Q: The target is a phosphoglycolate phosphatase from Gammaproteobacteria: MNIKQIDLTGVKGVIFDLDGTLVESSLNFTKMRDDVGCPHDQDILTFVDALSCVRTKANAHNAILRHELEDAQNAKWLEIGKAMIEKVQAHNLPMAIVTRNCRQATAIKVANNGIPIDYVLTREDAPAKPDPTALLMVANTWQLQPEDCLYVGDFIYDQQAAENAGMKWFLV

The starting design is a 67-residue minibinder: SVSEKDLRRLKLYAKLLVEAAEEFAKAAKDAQSGSKEAEKKLETAEKDLEILIEFFEKQLEKVKAEA

Backbone model:
């Protein structure tokens, strides 16, 4: 069984997660959480958004940005991600990226690897997965029904976001 | 000699710096209203810009060392 086969039957557009799907990620979430004082069982972005002190919140965003930029400098294509994009291109389907990464780190990862996807939504564009908003924004832009879209990710939040949007999904 | 990859990365960081400076300028104008939300965005924009300057400078040093 070839584990990288995606089923494009009935699919009219494909959305990819970035980290763990298209590119490798070396983010140390334990250290990131420690640096901002986030408990290890909480979502770091939600925790930081809830901070009341302006200086503390800005310092937390700064720490997260530094970790993401350092990771982005070295992130390489995953062969399975490259193969999936090539298959989607062969079917002439529109592609998008939806990621929890910030705009800057995403731009670096896409540019450094020559990822051929122009439509990109990042952390700044919509509530984080498993919230379906970013996925629904893409479907709306494509003028597609959610059930005609495929979301490809690598983690349970990706599956949950797709289910919440009414989309097909595949986990790598 | 200077690698094409490192030159491309230098140009990318310069582009990101311009965008961060634009966000800082917009946030500074919005903060003139006295809004707490606008002031929060301004502090974040300033820190983002500072980090990108650091990354640009490191990349520039790398390119200079290759030349």
């Amino acid at each position: 069984m070839n584990i990288k086969q995606i089923d494009l039957t009935g699919v009219k557009g494909v959305i990819f997660d970035l980290d763990g799907t298209l590119v490798e990620s070396s983010l140390n979430f334990t250290k990131m959480r420690d640096d901002v004082g986030c408990p290890h069982d909480q979502d770091i972005l939600t925790f930081v958004d809830a901070l009341s002190c302006v200086r503390t919140k800005a310092n937390a965003h700064n720490a997260i940005l530094r970790h993401e930029l350092e990771d982005a400098q070295n992130a390489k294509w995953l062969e399975i991600g490259k193969a999936m994009i090539e298959k989607v291109q062969a079917h002439n389907l529109p592609m998008a990226i939806v990621t929890r990464n910030c705009r800057q780190a995403t731009a670096i990862k896409v540019a450094n690897n020559g990822i051929p996807i122009d439509y990109v939504l990042t952390r700044e564009d919509a509530p984080a997965k498993p919230d379906p908003t970013a996925l629904l924004m893409v479907a709306n832009t494509w003028q597609l029904q959610p059930e005609d879209c495929l979301y490809v990710g690598d983690f349970i939040y990706d599956q949950q976001a797709a289910e919440n949007a009414g989309m097909k999904w595949f986990l790598v | 000699s200077v690698s094409e990859k490192d030159l491309r990365r230098l140009k990318l960081y310069a582009k990101l710096l311009v965008e961060a400076a634009e966000e800082f300028a917009k946030a500074a104008k919005d903060a003139q209203s006295g809004s707490k939300e606008a002031e929060k965005k301004l502090e974040t924009a300033e820190k983002d810009l500072e980090i990108l300057i650091e990354f640009f400078e490191k990349q520039l040093e790398k390119v200079k060392a290759e030349a």

What is the site like?

A: It spans two mostly helical stretches of the target, S52 to Q73 and R103 to N112, where nonpolar L65, L69 and I108 lie among polar and charged residues. The starting design has no reliable placement there. All structures and outcomes here are computed, not measured.

Q: True or false: D48M, in the binder's second helix, would boost affinity.

A: True, predicted affinity goes up, and this becomes the incumbent. The binder now settles in place, with M48 against target L65, L69 and Q104. Those leucines probably suit a flexible, nonpolar methionine better than a charged aspartate.

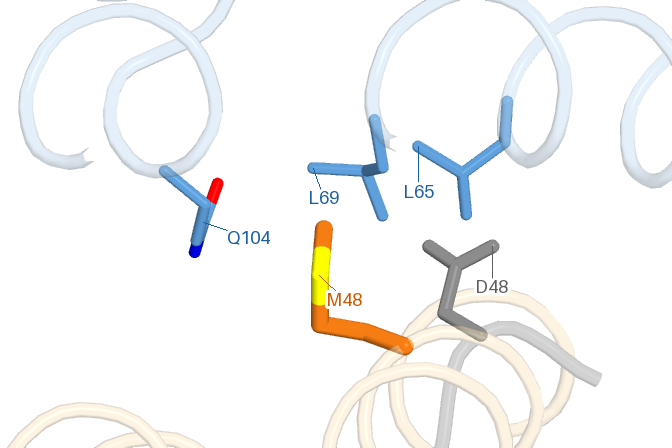
D48M beside target L65, L69 and Q104, with the old side chain gray, the new one orange and target residues blue. Throughout, dashed lines are the polar contacts of just the one model drawn; a bond that most other predictions lack is treated as absent in the text.

Q: Would you estimate that F55N, further along that helix, strengthens, weakens or preserves binding?

A: Weakens it greatly, by this estimate. F55 rests against target L69, E70, Q73 and I108, and with asparagine the binder has no dependable pose. A small polar group apparently cannot replace a ring that bridges both stretches of the site.

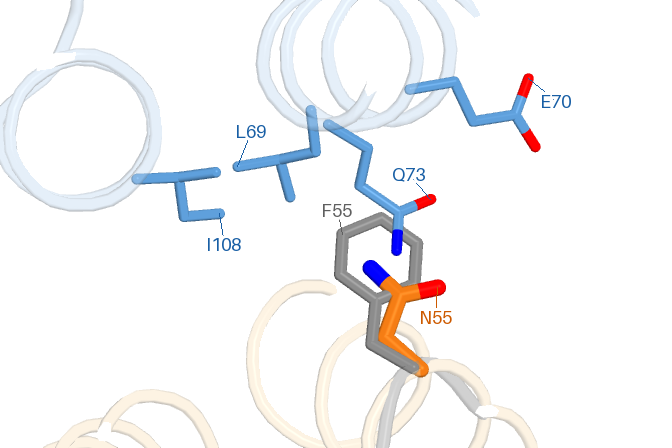
F55N overlaid on the earlier pose, with target L69, E70, Q73 and I108.

Q: Would you keep or drop M48D with F55V?

A: Drop it; predicted binding suffers badly, and no clear placement remains. Both residues touched target L69, so restoring the aspartate while shrinking position 55 probably strips away much of the nonpolar contact.

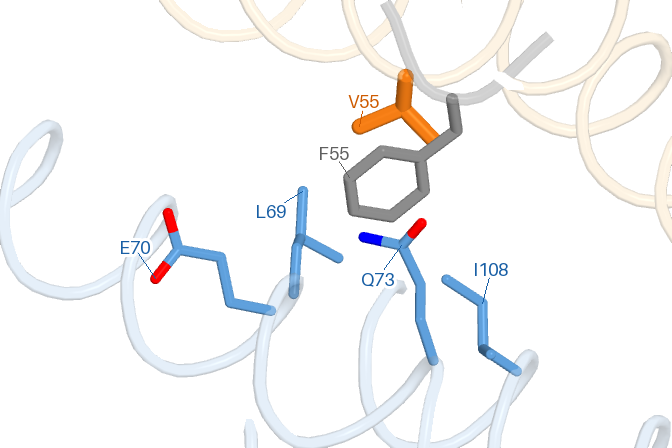
F55V beside target L69, E70, Q73 and I108.

Q: Is R9L with E43A worth synthesizing for tighter binding?

A: Likely so: it is predicted to bind better and becomes the incumbent. In the first helix, R9 touched target N112, while L9 reaches A111 too. Binder K5 gains a hydrogen bond to N112 and binder R8 one to the A111 backbone, though binder L12 leaves A111. Position 43, in the second helix, only grazes the target either way. That points toward L9, but neither substitution is tested alone.

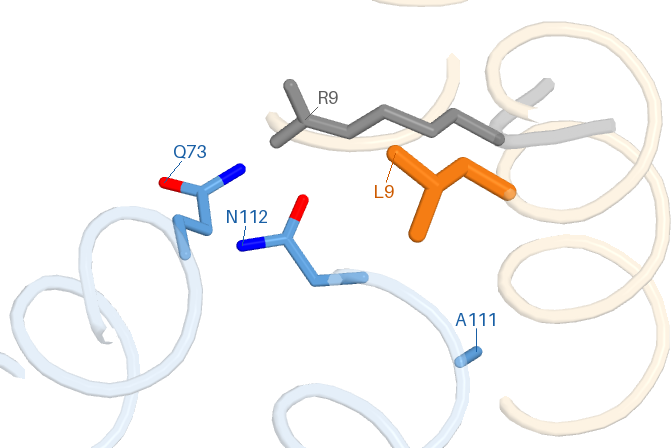
R9L beside target Q73, A111 and N112.

Q: Would L12F with F55N disrupt binding?

A: Yes, modelled binding is severely disrupted, with no settled pose. L12 lay against target A107 and I108, where a ring might be crowded, but F55N already does comparable damage alone.

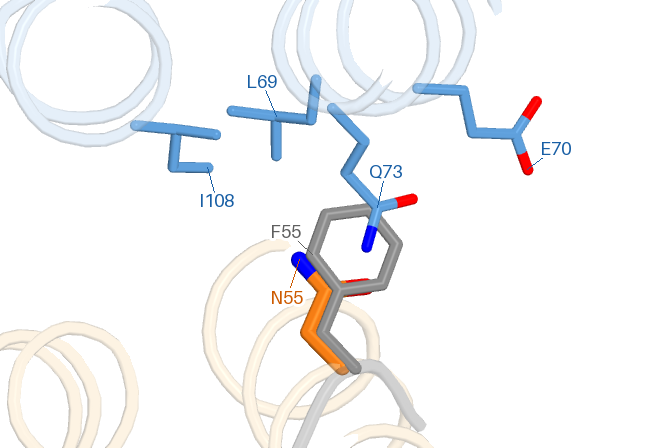
F55N superimposed on the earlier pose, near target L69, E70, Q73 and I108.

Q: True or false: K5R with E19R, both in the first helix, would raise affinity.

A: False; predicted affinity falls sharply, and the placement becomes uncertain. K5 hydrogen-bonded to target N112, and E19 formed a salt bridge with target R103. Reversing that charge plausibly turns attraction into repulsion, though K5R may contribute.

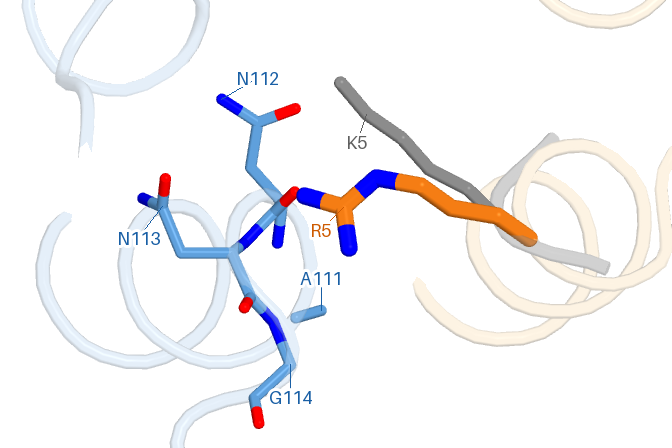
K5R overlaid on the earlier pose, with target A111, N112, N113 and G114.

Q: What is your estimate for Y13T with E19A: stronger, weaker or unchanged?

A: Much weaker, by this estimate, with no convincing pose. Y13 hydrogen-bonded to target Q73 and leaned on I108. Threonine is probably too short to do both, and alanine cannot pair with target R103.

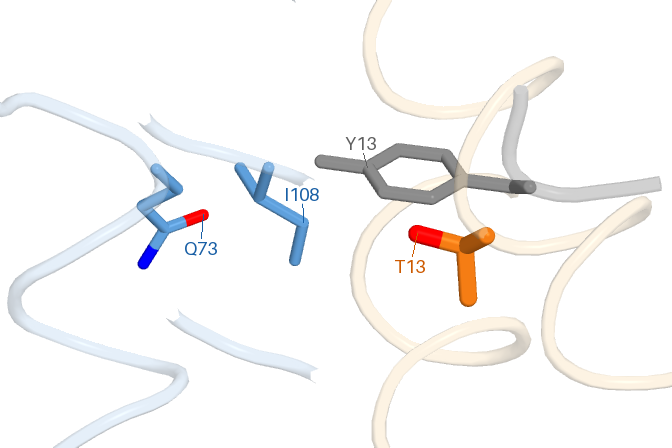
Y13T beside target Q73 and I108.

Q: Keep or drop the combination of R8M, L9Y, K47I and F55H?

A: Drop it; computed binding suffers heavily. R8 and L9 met the target around A111, K47 touched target N62, and F55 covered the patch around target L69. The variant has no trustworthy pose, so the blame cannot be divided.

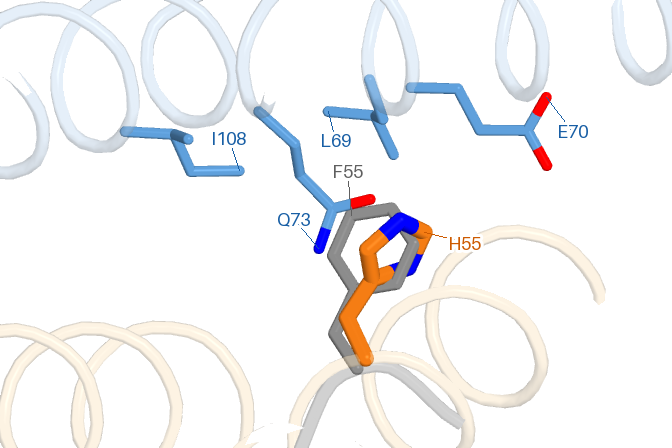
F55H laid over the earlier pose, with target L69, E70, Q73 and I108.

Q: Is R8L with L9A worth making for tighter binding?

A: No, it is predicted to bind worse. Neither new residue holds a steady contact. Leucine cannot supply arginine's hydrogen bond to the target A111 backbone, and alanine seems too short to reach. Binder K5 also lets go of target N112.

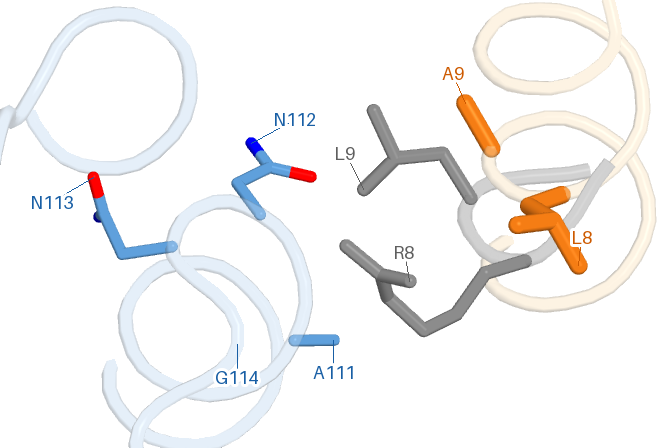
R8L and L9A beside target A111, N112, N113 and G114.

Q: Would F55T alone disrupt binding?

A: Yes, severely in the prediction, leaving no definite pose. Like asparagine, threonine is probably too small and polar to span target L69 and I108.

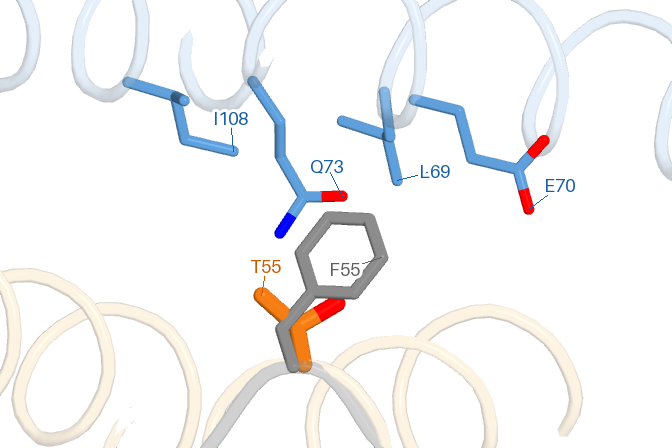
F55T overlaid on the earlier pose, with target L69, E70, Q73 and I108.

Q: True or false: K26E with K47A would boost affinity.

A: True, computed affinity rises, giving a new incumbent. The contacts do not explain why: position 26, in the first helix, has no lasting target contact before or after, and A47 touches target N62 as the lysine did.

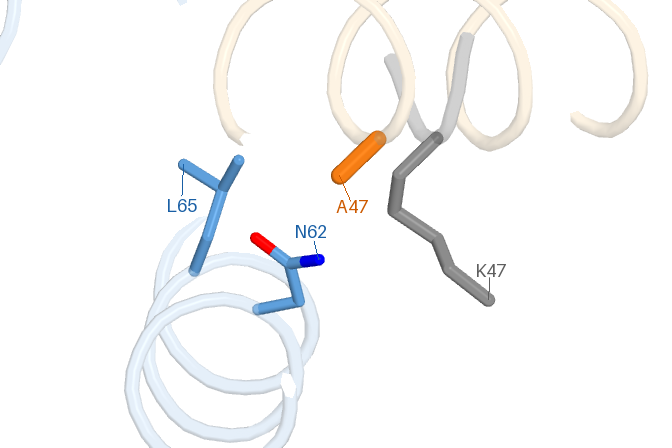
K47A beside target N62 and L65.

Q: Does L16Y with E23F, both in the first helix, strengthen, weaken or preserve binding?

A: Weakens it greatly, by this estimate. L16 sat against target I108, whereas tyrosine meets Q104. In the incumbent, E23 forms a salt bridge with target R103, and phenylalanine offers no steady contact in return. Binder L9 also slips off target A111 and N112. Any of these losses could matter.

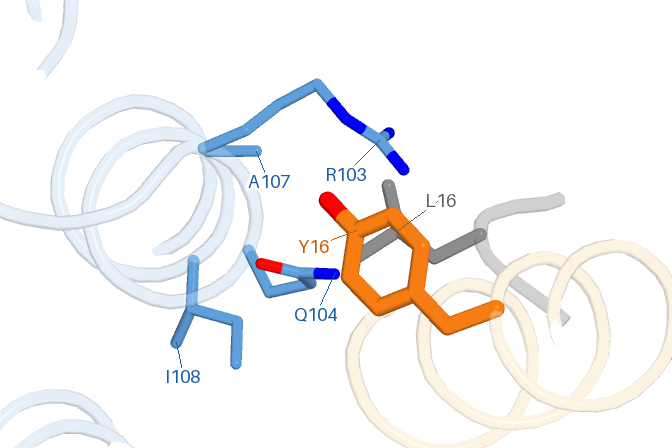
L16Y beside target R103, Q104, A107 and I108.

Q: Would you keep Y13W with F55Y?

A: Drop it; predicted binding suffers greatly. W13 touches target L69, Q73 and I108 but loses the hydrogen bond to Q73. Y55 gains one to target E70 yet leaves I108, and binder R8 and L9 lose packing against target A111. Staying aromatic at both positions is apparently not enough.

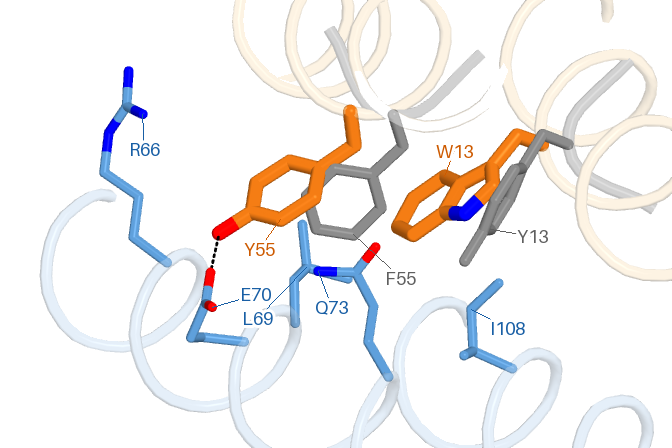
F55Y and Y13W beside target R66, L69, E70, Q73 and I108.

Q: Is a variant with K5V, L12K, E54A and F55W worth synthesizing?

A: No, it is expected to bind far worse, and it finds no reliable placement. It removes the side chains that hydrogen-bonded to target N112 and paired with target R66, puts a charge where L12 met target A107 and I108, and enlarges the ring at 55. This trial cannot separate those effects.

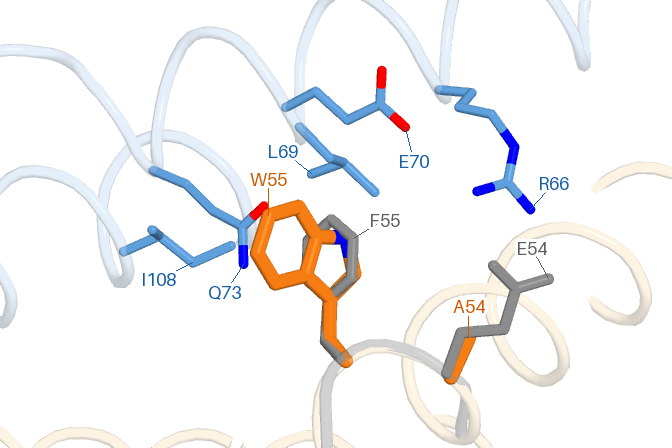
F55W and E54A overlaid on the earlier pose, with target R66, L69, E70, Q73 and I108.

Q: Would K5F, Y13L, L16M and A43L together disrupt binding?

A: Yes, modelled binding is badly disrupted. M16 touches target Q104 and I108, and L43 gains packing on target R55 and A58. However, F5 cannot hydrogen-bond to target N112, L13 only brushes target Q73 and I108, and binder R8 and L9 leave target A111. The added nonpolar contact seemingly cannot offset those losses.

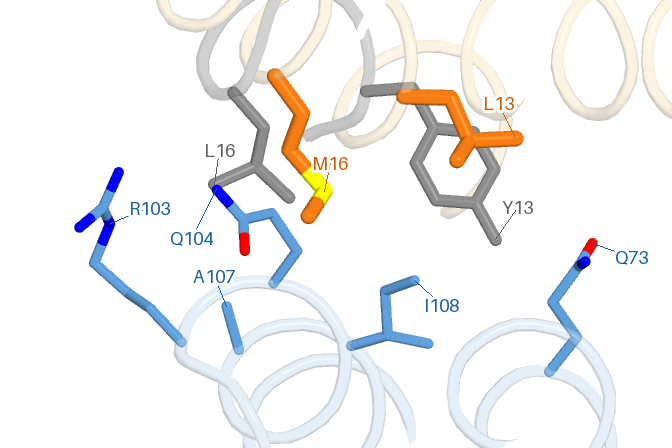
L16M and Y13L beside target Q73, R103, Q104, A107 and I108.

Q: True or false: L12I, K40E, I51V and E54D together would boost affinity.

A: True, predicted affinity goes up, and this becomes the incumbent. K40, in the second helix, only grazed target H61, whereas E40 lies against target V54 and forms a salt bridge with K57. I12 keeps target I108 and trades A107 for A111; V51 keeps target L65 and R66 and trades L69 for N62. D54 preserves the salt bridge with target R66.

The pose also shifts: binder R8 now hydrogen-bonds to the backbone of target N112, and binder K36 to that of target S52, while binder K5 loses its hydrogen bond. The new charge pair may help, but no substitution is isolated.

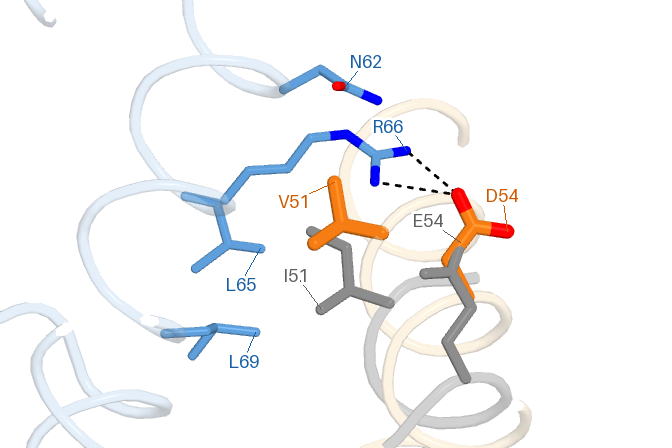
I51V and E54D beside target N62, L65, R66 and L69.

Q: Which design is best overall?

A: That incumbent, predicted to bind far better than the start, with a confidently modelled interface. It carries R9L, L12I, K26E, K40E, E43A, K47A, D48M, I51V and E54D: SVSEKDLRLLKIYAKLLVEAAEEFAEAAKDAQSGSKEAEEKLATAEAMLEVLIDFFEKQLEKVKAEA

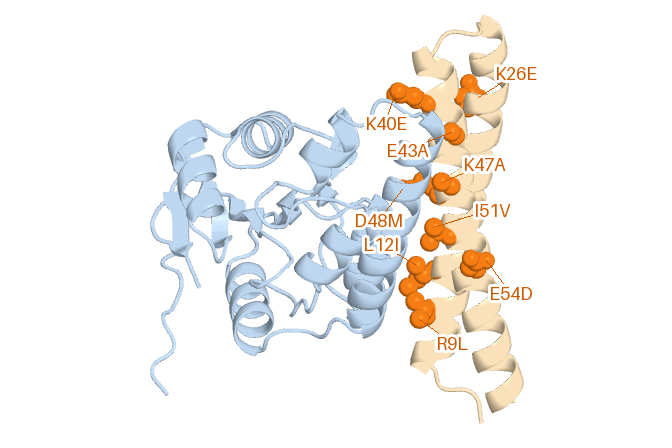
The final complex, with the target pale blue, the binder pale orange and side chains that differ from the start as orange spheres.

Q: What does this target want from a binder?

A: The predictions favor a nonpolar core over target L65, L69 and I108. The clearest evidence is for binder M48 and F55, the only positions tested alone. Binder L9, I12, L16, V51 and L52 extend that surface, and Y13 adds a ring that also hydrogen-bonds to target Q73.

Around the core, they favor acidic side chains at binder positions 23, 40 and 54, facing target R103, K57 and R66, and long hydrogen-bond donors at 8 and 36 that reach the target's backbone. These preferences rest on modelled contacts and combined substitutions, so they are less certain.

They disfavor aspartate at binder position 48 and small polar residues at 55. More tentatively, they argue against enlarging the rings at 13 and 55, shortening 8, 9 or 13, and removing the acids at 19 and 23 near target R103.